# Designing a minibinder for immunity protein 22

The target is immunity protein 22 from Flavobacterium, or possibly one domain of it. Its site combines helical, strand and loop surfaces, with aromatic, acidic and glycine-rich patches.

Target sequence: MEARNCYLEFNFPDETTFYDLKVVFEKFKESRDNDAELDDQYWLEAFPEYAVSQFWFLDTDIKPLHATVVRTENSWHFYSLVDLLYKNYEVDFVSLRVLSPNIGILEYDPYSYPYGGTGGFIALLKAFTCIPTIINDGTGLYKIVFKDNGTYDLKDLDI

Starting binder, 64 residues: MELDEIFERFSDADEFIPAMRELAASLTKKERDERIAYLRKNAREFARINSQHYFLALPLLANA

This is the structural model for those sequences.
């Protein structure tokens, strides 16, 4: 693995899901590369409905007609995730690729944001019904272990 | 204990969640809304400390 690039490995359920995720990943990458000014409606429309349904919304948010208002520790606020990925992360979105059947890799460069902050990428992957499994966040290589309440721990891999 | 200290002090979600619930319970709705706004305004800094905890803090304040 390249020393400068960080990455997450994940399982994806099918090719359609991977391509849906790829479209959104590229929209984040392009908008950041261009310093684009994009509004909440743009991002709400950018995600497929099944992915939007994994998030909760504040009463004052622009949201789908039947948006989820149930808030739990294992679901995320949509606009908080989008705002983080779209402009607040100090990283480069490098690539999203297939490694092998049903296994993908998301690569990023955290040049000034080397540790922590990867929860946004984990949330993004989970919204597309993917299962994040391994992360190299610049401090080491870890297995991502999800707990019953939806939070996760990072466990050193036996290497 | 306030937001900044809770984020700095607890790196484990099992400790962070009860601390955030205790803070939220001590605040009025207006004060919780102010903390939510503060978190979101400073999302970069809080997520840099612990991004999982940043996302947890929002519903813990909103639902209190």
């Amino acid at each position: 693995m390249e020393a400068r690039n960080c990455y997450l490995e994940f399982n994806f359920p099918d090719e359609t899901t991977f391509y849906d995720l790829k479209v959104v990943f590229e929209k984040f990458k392009e908008s950041r590369d261009n310093d684009a000014e994009l509004d909440d409606q743009y991002w709400l429309e950018a995600f497929p409905e099944y992915a939007v349904s994994q998030f909760w919304f504040l009463d004052t948010d622009i949201k789908p007609l039947h948006a989820t208002v149930v808030r739990t520790e294992n679901s995320w606020h949509f606009y908080s995730l989008v705002d983080l990925l779209y402009k607040n992360y100090e990283v480069d979105f490098v690539s999203l690729r297939v490694l092998s059947p049903n296994i993908g890799i998301l690569e990023y460069d955290p040049y000034s944001y080397p540790y922590g902050g990867t929860g946004g990428f984990i949330a993004l992957l989970k919204a597309f019904t993917c299962i994040p499994t391994i992360i190299n966040d610049g401090t080491g290589l870890y297995k991502i272990v999800f707990k019953d309440n939806g939070t996760y721990d990072l466990k050193d891999l036996d290497i | 204990m306030e937001l900044d200290e809770i984020f700095e002090r607890f790196s484990d979600a099992d400790e962070f969640i009860p601390a955030m619930r205790e803070l939220a319970a001590s605040l009025t709705k207006k004060e919780r809304d102010e903390r939510i706004a503060y978190l979101r305004k400073n999302a970069r800094e809080f997520a840099r400390i612990n991004s999982q905890h940043y996302f947890l803090a929002l519903p813990l304040l909103a639902n209190a």

All structures and effects here come from computation, and none has experimental confirmation. Each round makes substitutions in the binder and compares the result with the parent sequence, the best design so far.

## Round 1

Problem: Should we expect phenylalanine in place of Asp12 and serine in place of Asp14 to change binding?

Solution: Yes, predicted binding worsens, and the variant has no reliable placement. Asp12, in a loop, only grazes target Lys147, while Asp14 in helix 2 forms a salt bridge with it. Removing both charges may cost that attraction.

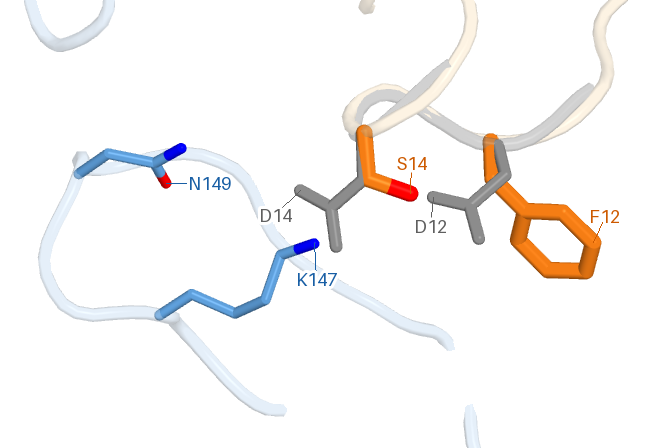
Phenylalanine at 12 and serine at 14 near target Lys147, with old side chains gray, new ones orange and target residues blue. These views use one predicted model apiece and draw its polar contacts as dashes; a bond that most other predictions lack is treated as absent in the text.

## Round 2

Problem: If lysine in place of Arg40 were the only difference, would binding remain the same?

Solution: No, it is predicted to decrease, and the pose becomes uncertain. Arg40 in helix 3 pairs with target Asp83. Lysine keeps the charge, so arginine's reach and broad hydrogen-bonding tip probably matter.

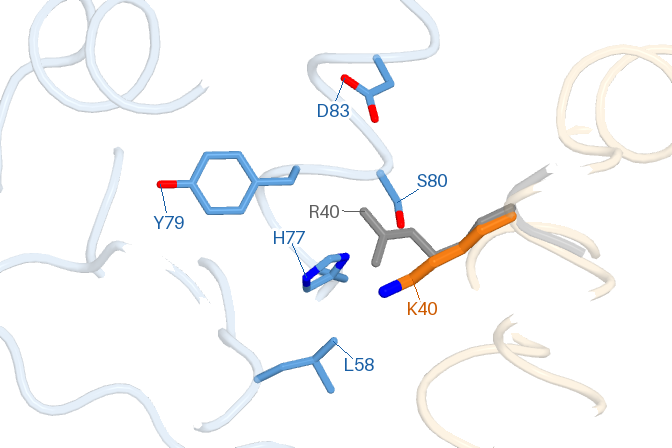
Lysine in place of Arg40, near target Ser80 and Asp83.

## Round 3

Problem: What verdict would you give tyrosine in place of Phe55 with methionine in place of Leu60?

Solution: Unfavourable; predicted binding drops sharply, leaving no dependable pose. In helix 4, Phe55 nestles against target Trp76, Ser80, Leu81, Leu84 and Gly120, whereas Leu60 just brushes target Glu73. An added hydroxyl may crowd this largely nonpolar pocket, though neither substitution is tested alone.

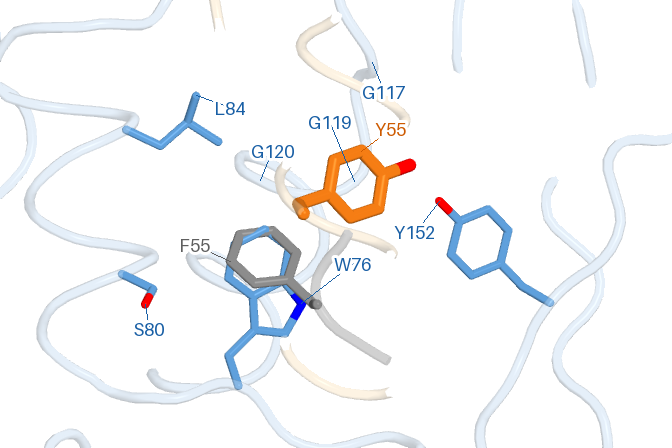
Tyrosine in place of Phe55, near target Trp76, Leu84 and Gly120.

## Round 4

Problem: Do phenylalanine in place of Arg40 and arginine in place of Tyr54 disrupt association?

Solution: Yes, severely in the prediction, which finds no convincing pose. Phenylalanine cannot reproduce the salt bridge to target Asp83. Tyr54 in helix 4 has only marginal contact with target Ser80, and its share of the loss is unknown.

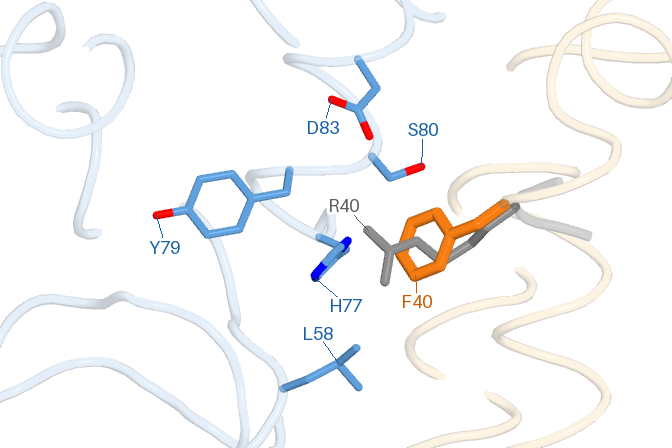
Phenylalanine in place of Arg40, near target Tyr79 and Asp83.

## Round 5

Problem: Is binding better with proline in place of Gln52, or not?

Solution: Not better; it is predicted to be about the same, so the parent sequence stays. Gln52 in helix 4 rests on target Thr151 and Tyr152, hydrogen-bonding to the latter's backbone. Proline instead meets target Glu90 and Tyr113 in a different pose, so the tie says little about the original contacts.

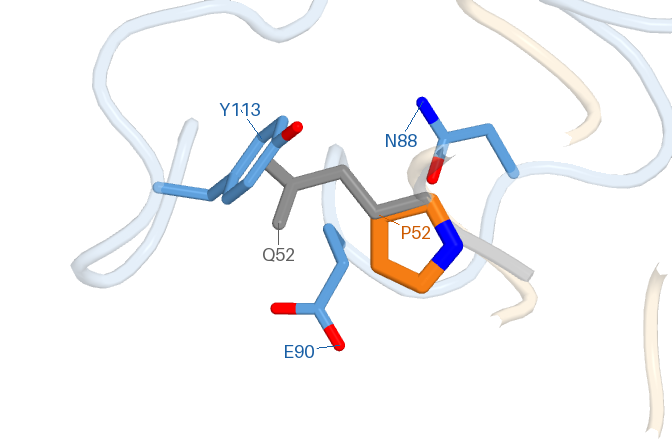
Proline in place of Gln52, with target Glu90 and Tyr113.

## Round 6

Problem: How does binding shift, if at all, with phenylalanine in place of Leu58?

Solution: It shifts upward in the prediction, and this variant becomes the parent sequence. Leucine, in helix 4, touches only target Trp56; the larger ring also reaches target His77 and Ser80. Binder Arg40 gains a salt bridge to target Asp40, while binder Asp14 loses its bridge to target Lys147. The wider coverage plausibly outweighs that loss.

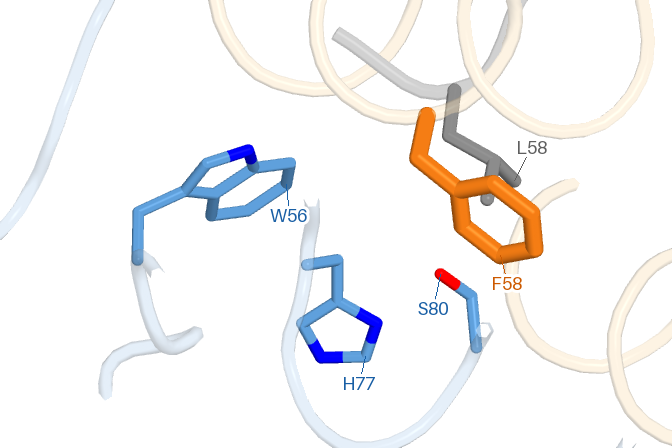
Phenylalanine in place of Leu58, beside target Trp56, His77 and Ser80.

## Round 7

Problem: Should we expect lysine in place of Arg40 and glutamine in place of Asn63 to leave binding intact?

Solution: No, predicted binding is far worse, with no trustworthy pose. Arg40 now bridges target Asp40 and Asp83, and Asn63 in helix 4 hydrogen-bonds to the backbone of target Arg71. Round 2 makes lysine a likely contributor.

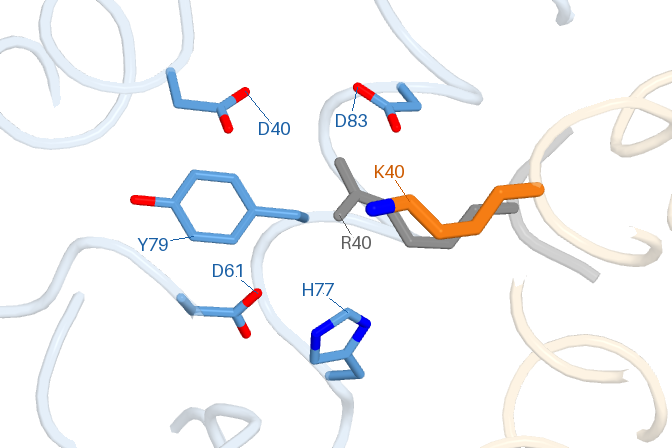
Lysine in place of Arg40, near target Asp40 and Asp83.

## Round 8

Problem: With tyrosine in place of Pro59 as the only difference, would binding remain the same?

Solution: No, it is expected to decrease. Proline, in helix 4, lies against target Trp56, Thr72 and Glu73. Tyrosine hydrogen-bonds to target Asp61 and contacts target His77 and Tyr79 in another pose, suggesting that the original space cannot hold so large a ring.

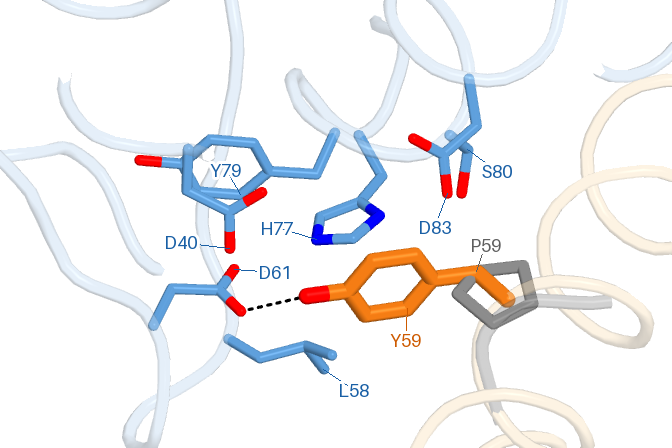
Tyrosine in place of Pro59, with target Asp61, His77 and Tyr79.

## Round 9

Problem: What verdict would you give glutamine in place of Arg44, tryptophan in place of Tyr54 and leucine in place of Phe55?

Solution: Unfavourable; computed binding falls steeply, and placement is unreliable. Arg44 in helix 3 pairs with target Glu90, which neutral glutamine cannot do as a salt bridge. Tyr54 and Phe55 both lean on target Leu84, and both change shape. Any of the three could be responsible.

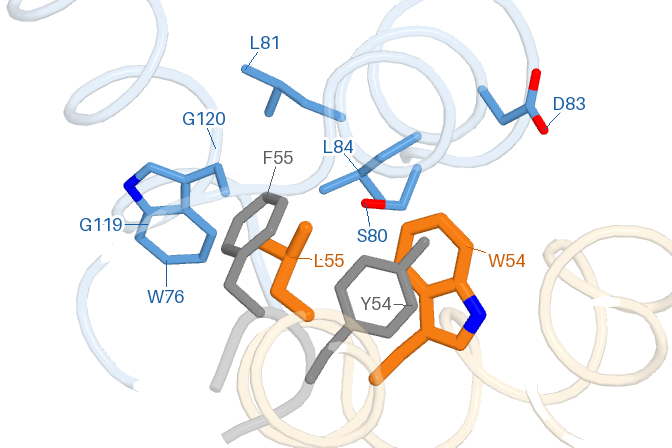
Tryptophan at 54 and leucine at 55, near target Trp76, Ser80 and Leu84.

## Round 10

Problem: Do glycine in place of Phe55 and glutamine in place of Asn63 disrupt association?

Solution: No, predicted association is strongly promoted, giving a new parent sequence. Phenylalanine's packing around target Trp76 and Leu84 disappears, the pose shifts, and Gly55 forms a backbone-to-backbone hydrogen bond with target His77. Gln63 loses asparagine's bond to target Arg71 and finds no stable partner. Removing the ring may let helix 4 settle closer, although glycine is never tested alone.

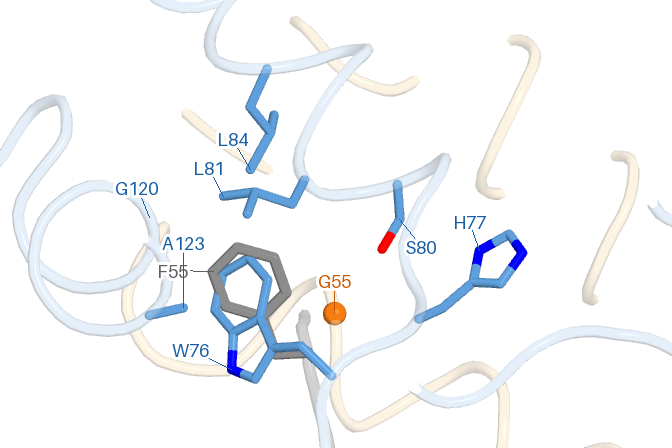
Glycine in place of Phe55, near target Trp76, His77 and Leu84.

## Round 11

Problem: Is binding better with aspartate in place of Ser51, or not?

Solution: Not; it is predicted to be worse. Serine, in helix 4, touches target Tyr89. Aspartate adds hydrogen bonds to that residue and to the backbone of target Thr118 and Gly119, but binder Asp12 loses a salt bridge to target Lys147. Burying a larger, charged group may cost more than the new bonds repay.

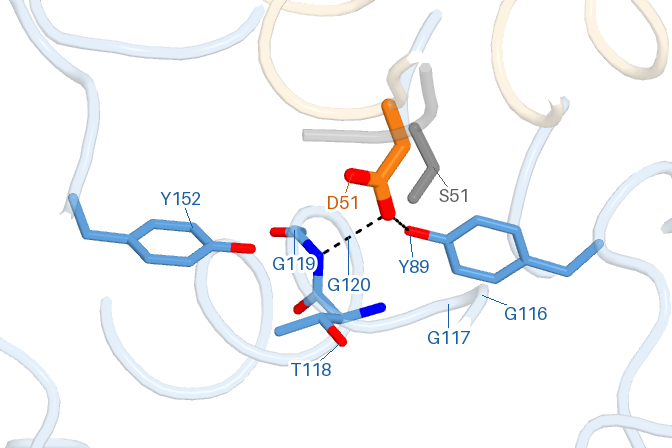
Aspartate in place of Ser51, beside target Tyr89, Thr118 and Gly119.

## Round 12

Problem: How does binding shift with asparagine in place of Ala43, leucine in place of Phe58 and glycine in place of Pro59?

Solution: Upward in the prediction, and all three carry forward. In helix 3, alanine merely touches target Asn88, whereas asparagine hydrogen-bonds to it and also reaches target Leu84. Leu58 keeps target Trp56 but gives up His77 and Ser80, and Gly59 hardly reaches Trp56. Binder Arg40, Arg44 and Arg48 gain hydrogen bonds. This polar network may explain the gain, but no single substitution can claim it.

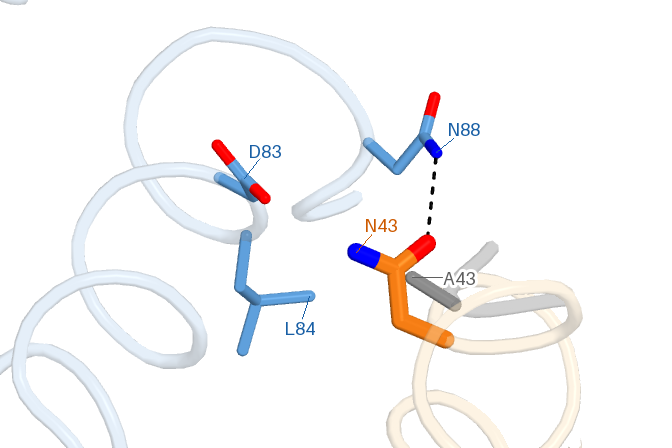
Asparagine in place of Ala43, beside target Leu84 and Asn88.

## Round 13

Problem: Should we expect glutamate in place of Asp14 and isoleucine in place of Leu56 to change binding?

Solution: Yes, predicted binding is much worse, and the pose is unresolved. Asp14 again pairs with target Lys147, and Leu56 in helix 4 lies against target Glu73 and Thr151. Both substitutions preserve chemical character, so extra length or altered branching may spoil a close fit.

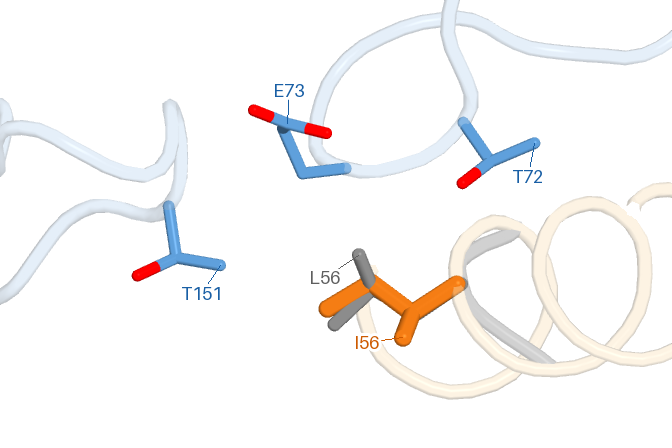
Isoleucine in place of Leu56, near target Glu73 and Thr151.

## Round 14

Problem: With methionine in place of Arg44, leucine in place of Ile49 and asparagine in place of Ser51, would binding remain the same?

Solution: No, a large decrease is predicted. Methionine touches target Tyr89 and Glu90 but loses arginine's salt bridge to Glu90 and hydrogen bond to target Asn88. Position 49 in helix 3 makes little contact either way. Asn51 bonds to target Thr118, Gly119 and Tyr152, but drops serine's backbone partners Gly116 and Gly117. Lost charge and a crowded loop are both plausible causes.

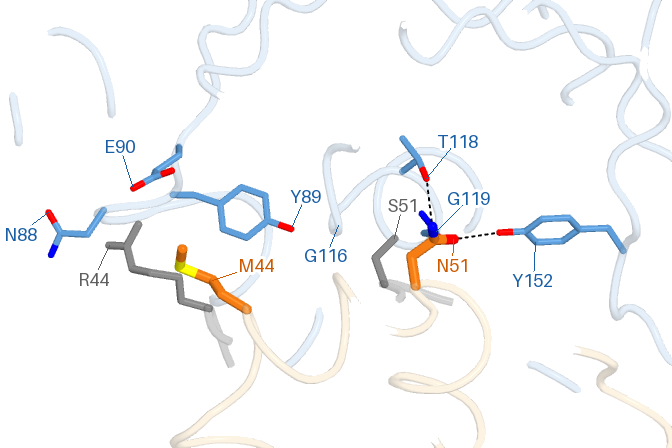
Methionine at 44 and asparagine at 51, with target Glu90, Thr118 and Gly119.

## Round 15

Problem: What verdict would you give glutamine in place of Arg40, asparagine in place of Ala47 and threonine in place of Ala62?

Solution: Unfavourable; modelled binding drops greatly, with no credible pose. Glutamine removes the charge that pairs with target Asp83. Ala47 in helix 3 sits against target Leu84, and Ala62 in helix 4 against target Trp56, where larger polar groups may also fit poorly.

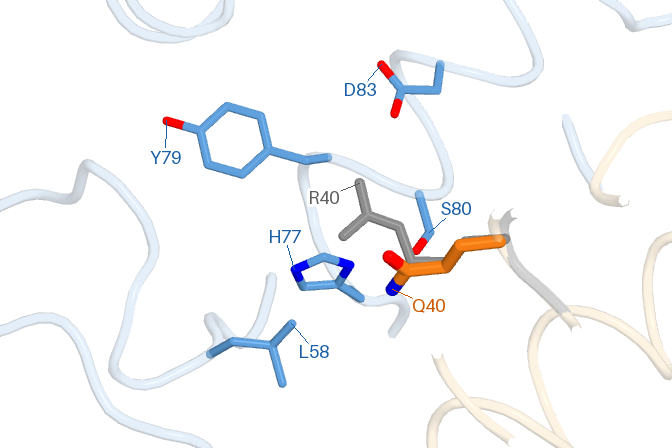
Glutamine in place of Arg40, near target His77, Ser80 and Asp83.

## Round 16

Problem: Do tyrosine in place of Arg48, glycine in place of Ser51 and phenylalanine in place of Leu58 disrupt association?

Solution: Yes, heavily in the prediction. In helix 3, Tyr48 rests on target Tyr113, giving up arginine's salt bridge to target Glu90 and backbone bond to target Gly116. Gly51 loses serine's hydrogen bonds to the glycine-rich loop. Phe58 regains the contacts seen in round 6, so the polar losses seem the likelier cause.

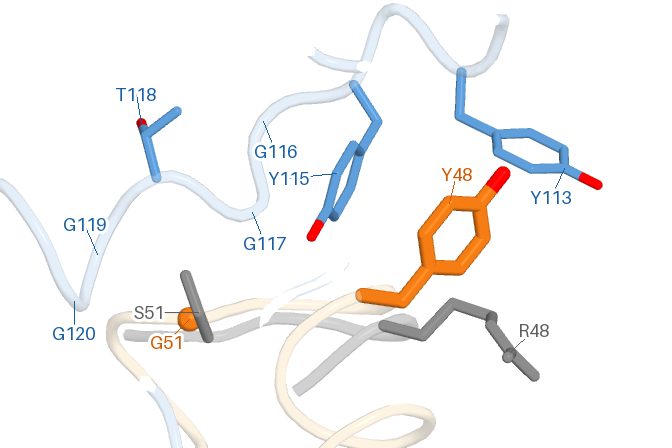
Tyrosine at 48 and glycine at 51, near target Tyr113, Gly116 and Gly119.

## What this target wants

The best design comes from round 12, and is predicted to bind far better than the start, with a confidently modelled interface. It carries Asn43, Gly55, Gly59 and Gln63, with position 58 back to leucine.

Best sequence: MELDEIFERFSDADEFIPAMRELAASLTKKERDERIAYLRKNNREFARINSQHYGLALGLLAQA

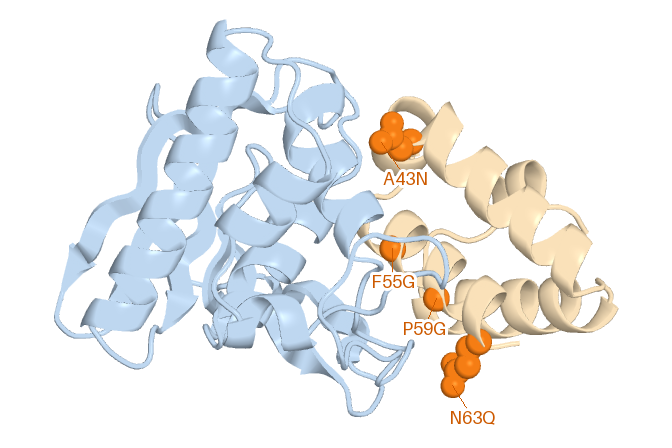
The whole complex, with the target pale blue, the binder pale orange and side chains that differ from the start as orange spheres.

On helix 3, the predictions favor arginine at 40 facing target Asp83, arginines at 44 and 48 facing target Glu90, and a hydrogen-bonding Asn43 beside target Asn88. Helix 2 contributes Asp14 opposite target Lys147.

On helix 4, they favor a small hydrogen-bonding serine at 51 against the target's Gly116–Gly119 loop, and glycine at 55. Binder Tyr54 covers target Trp76 and Leu84, Leu56 meets target Thr151, and Leu58 and Ala62 flank target Trp56. Phenylalanine also suits 58 in an earlier setting.

The predictions argue against lysine at 40, aspartate at 51 and tyrosine at 59, each tested alone. Removing the interface arginines or enlarging the contact alanines also looks risky, though that evidence comes from combined substitutions.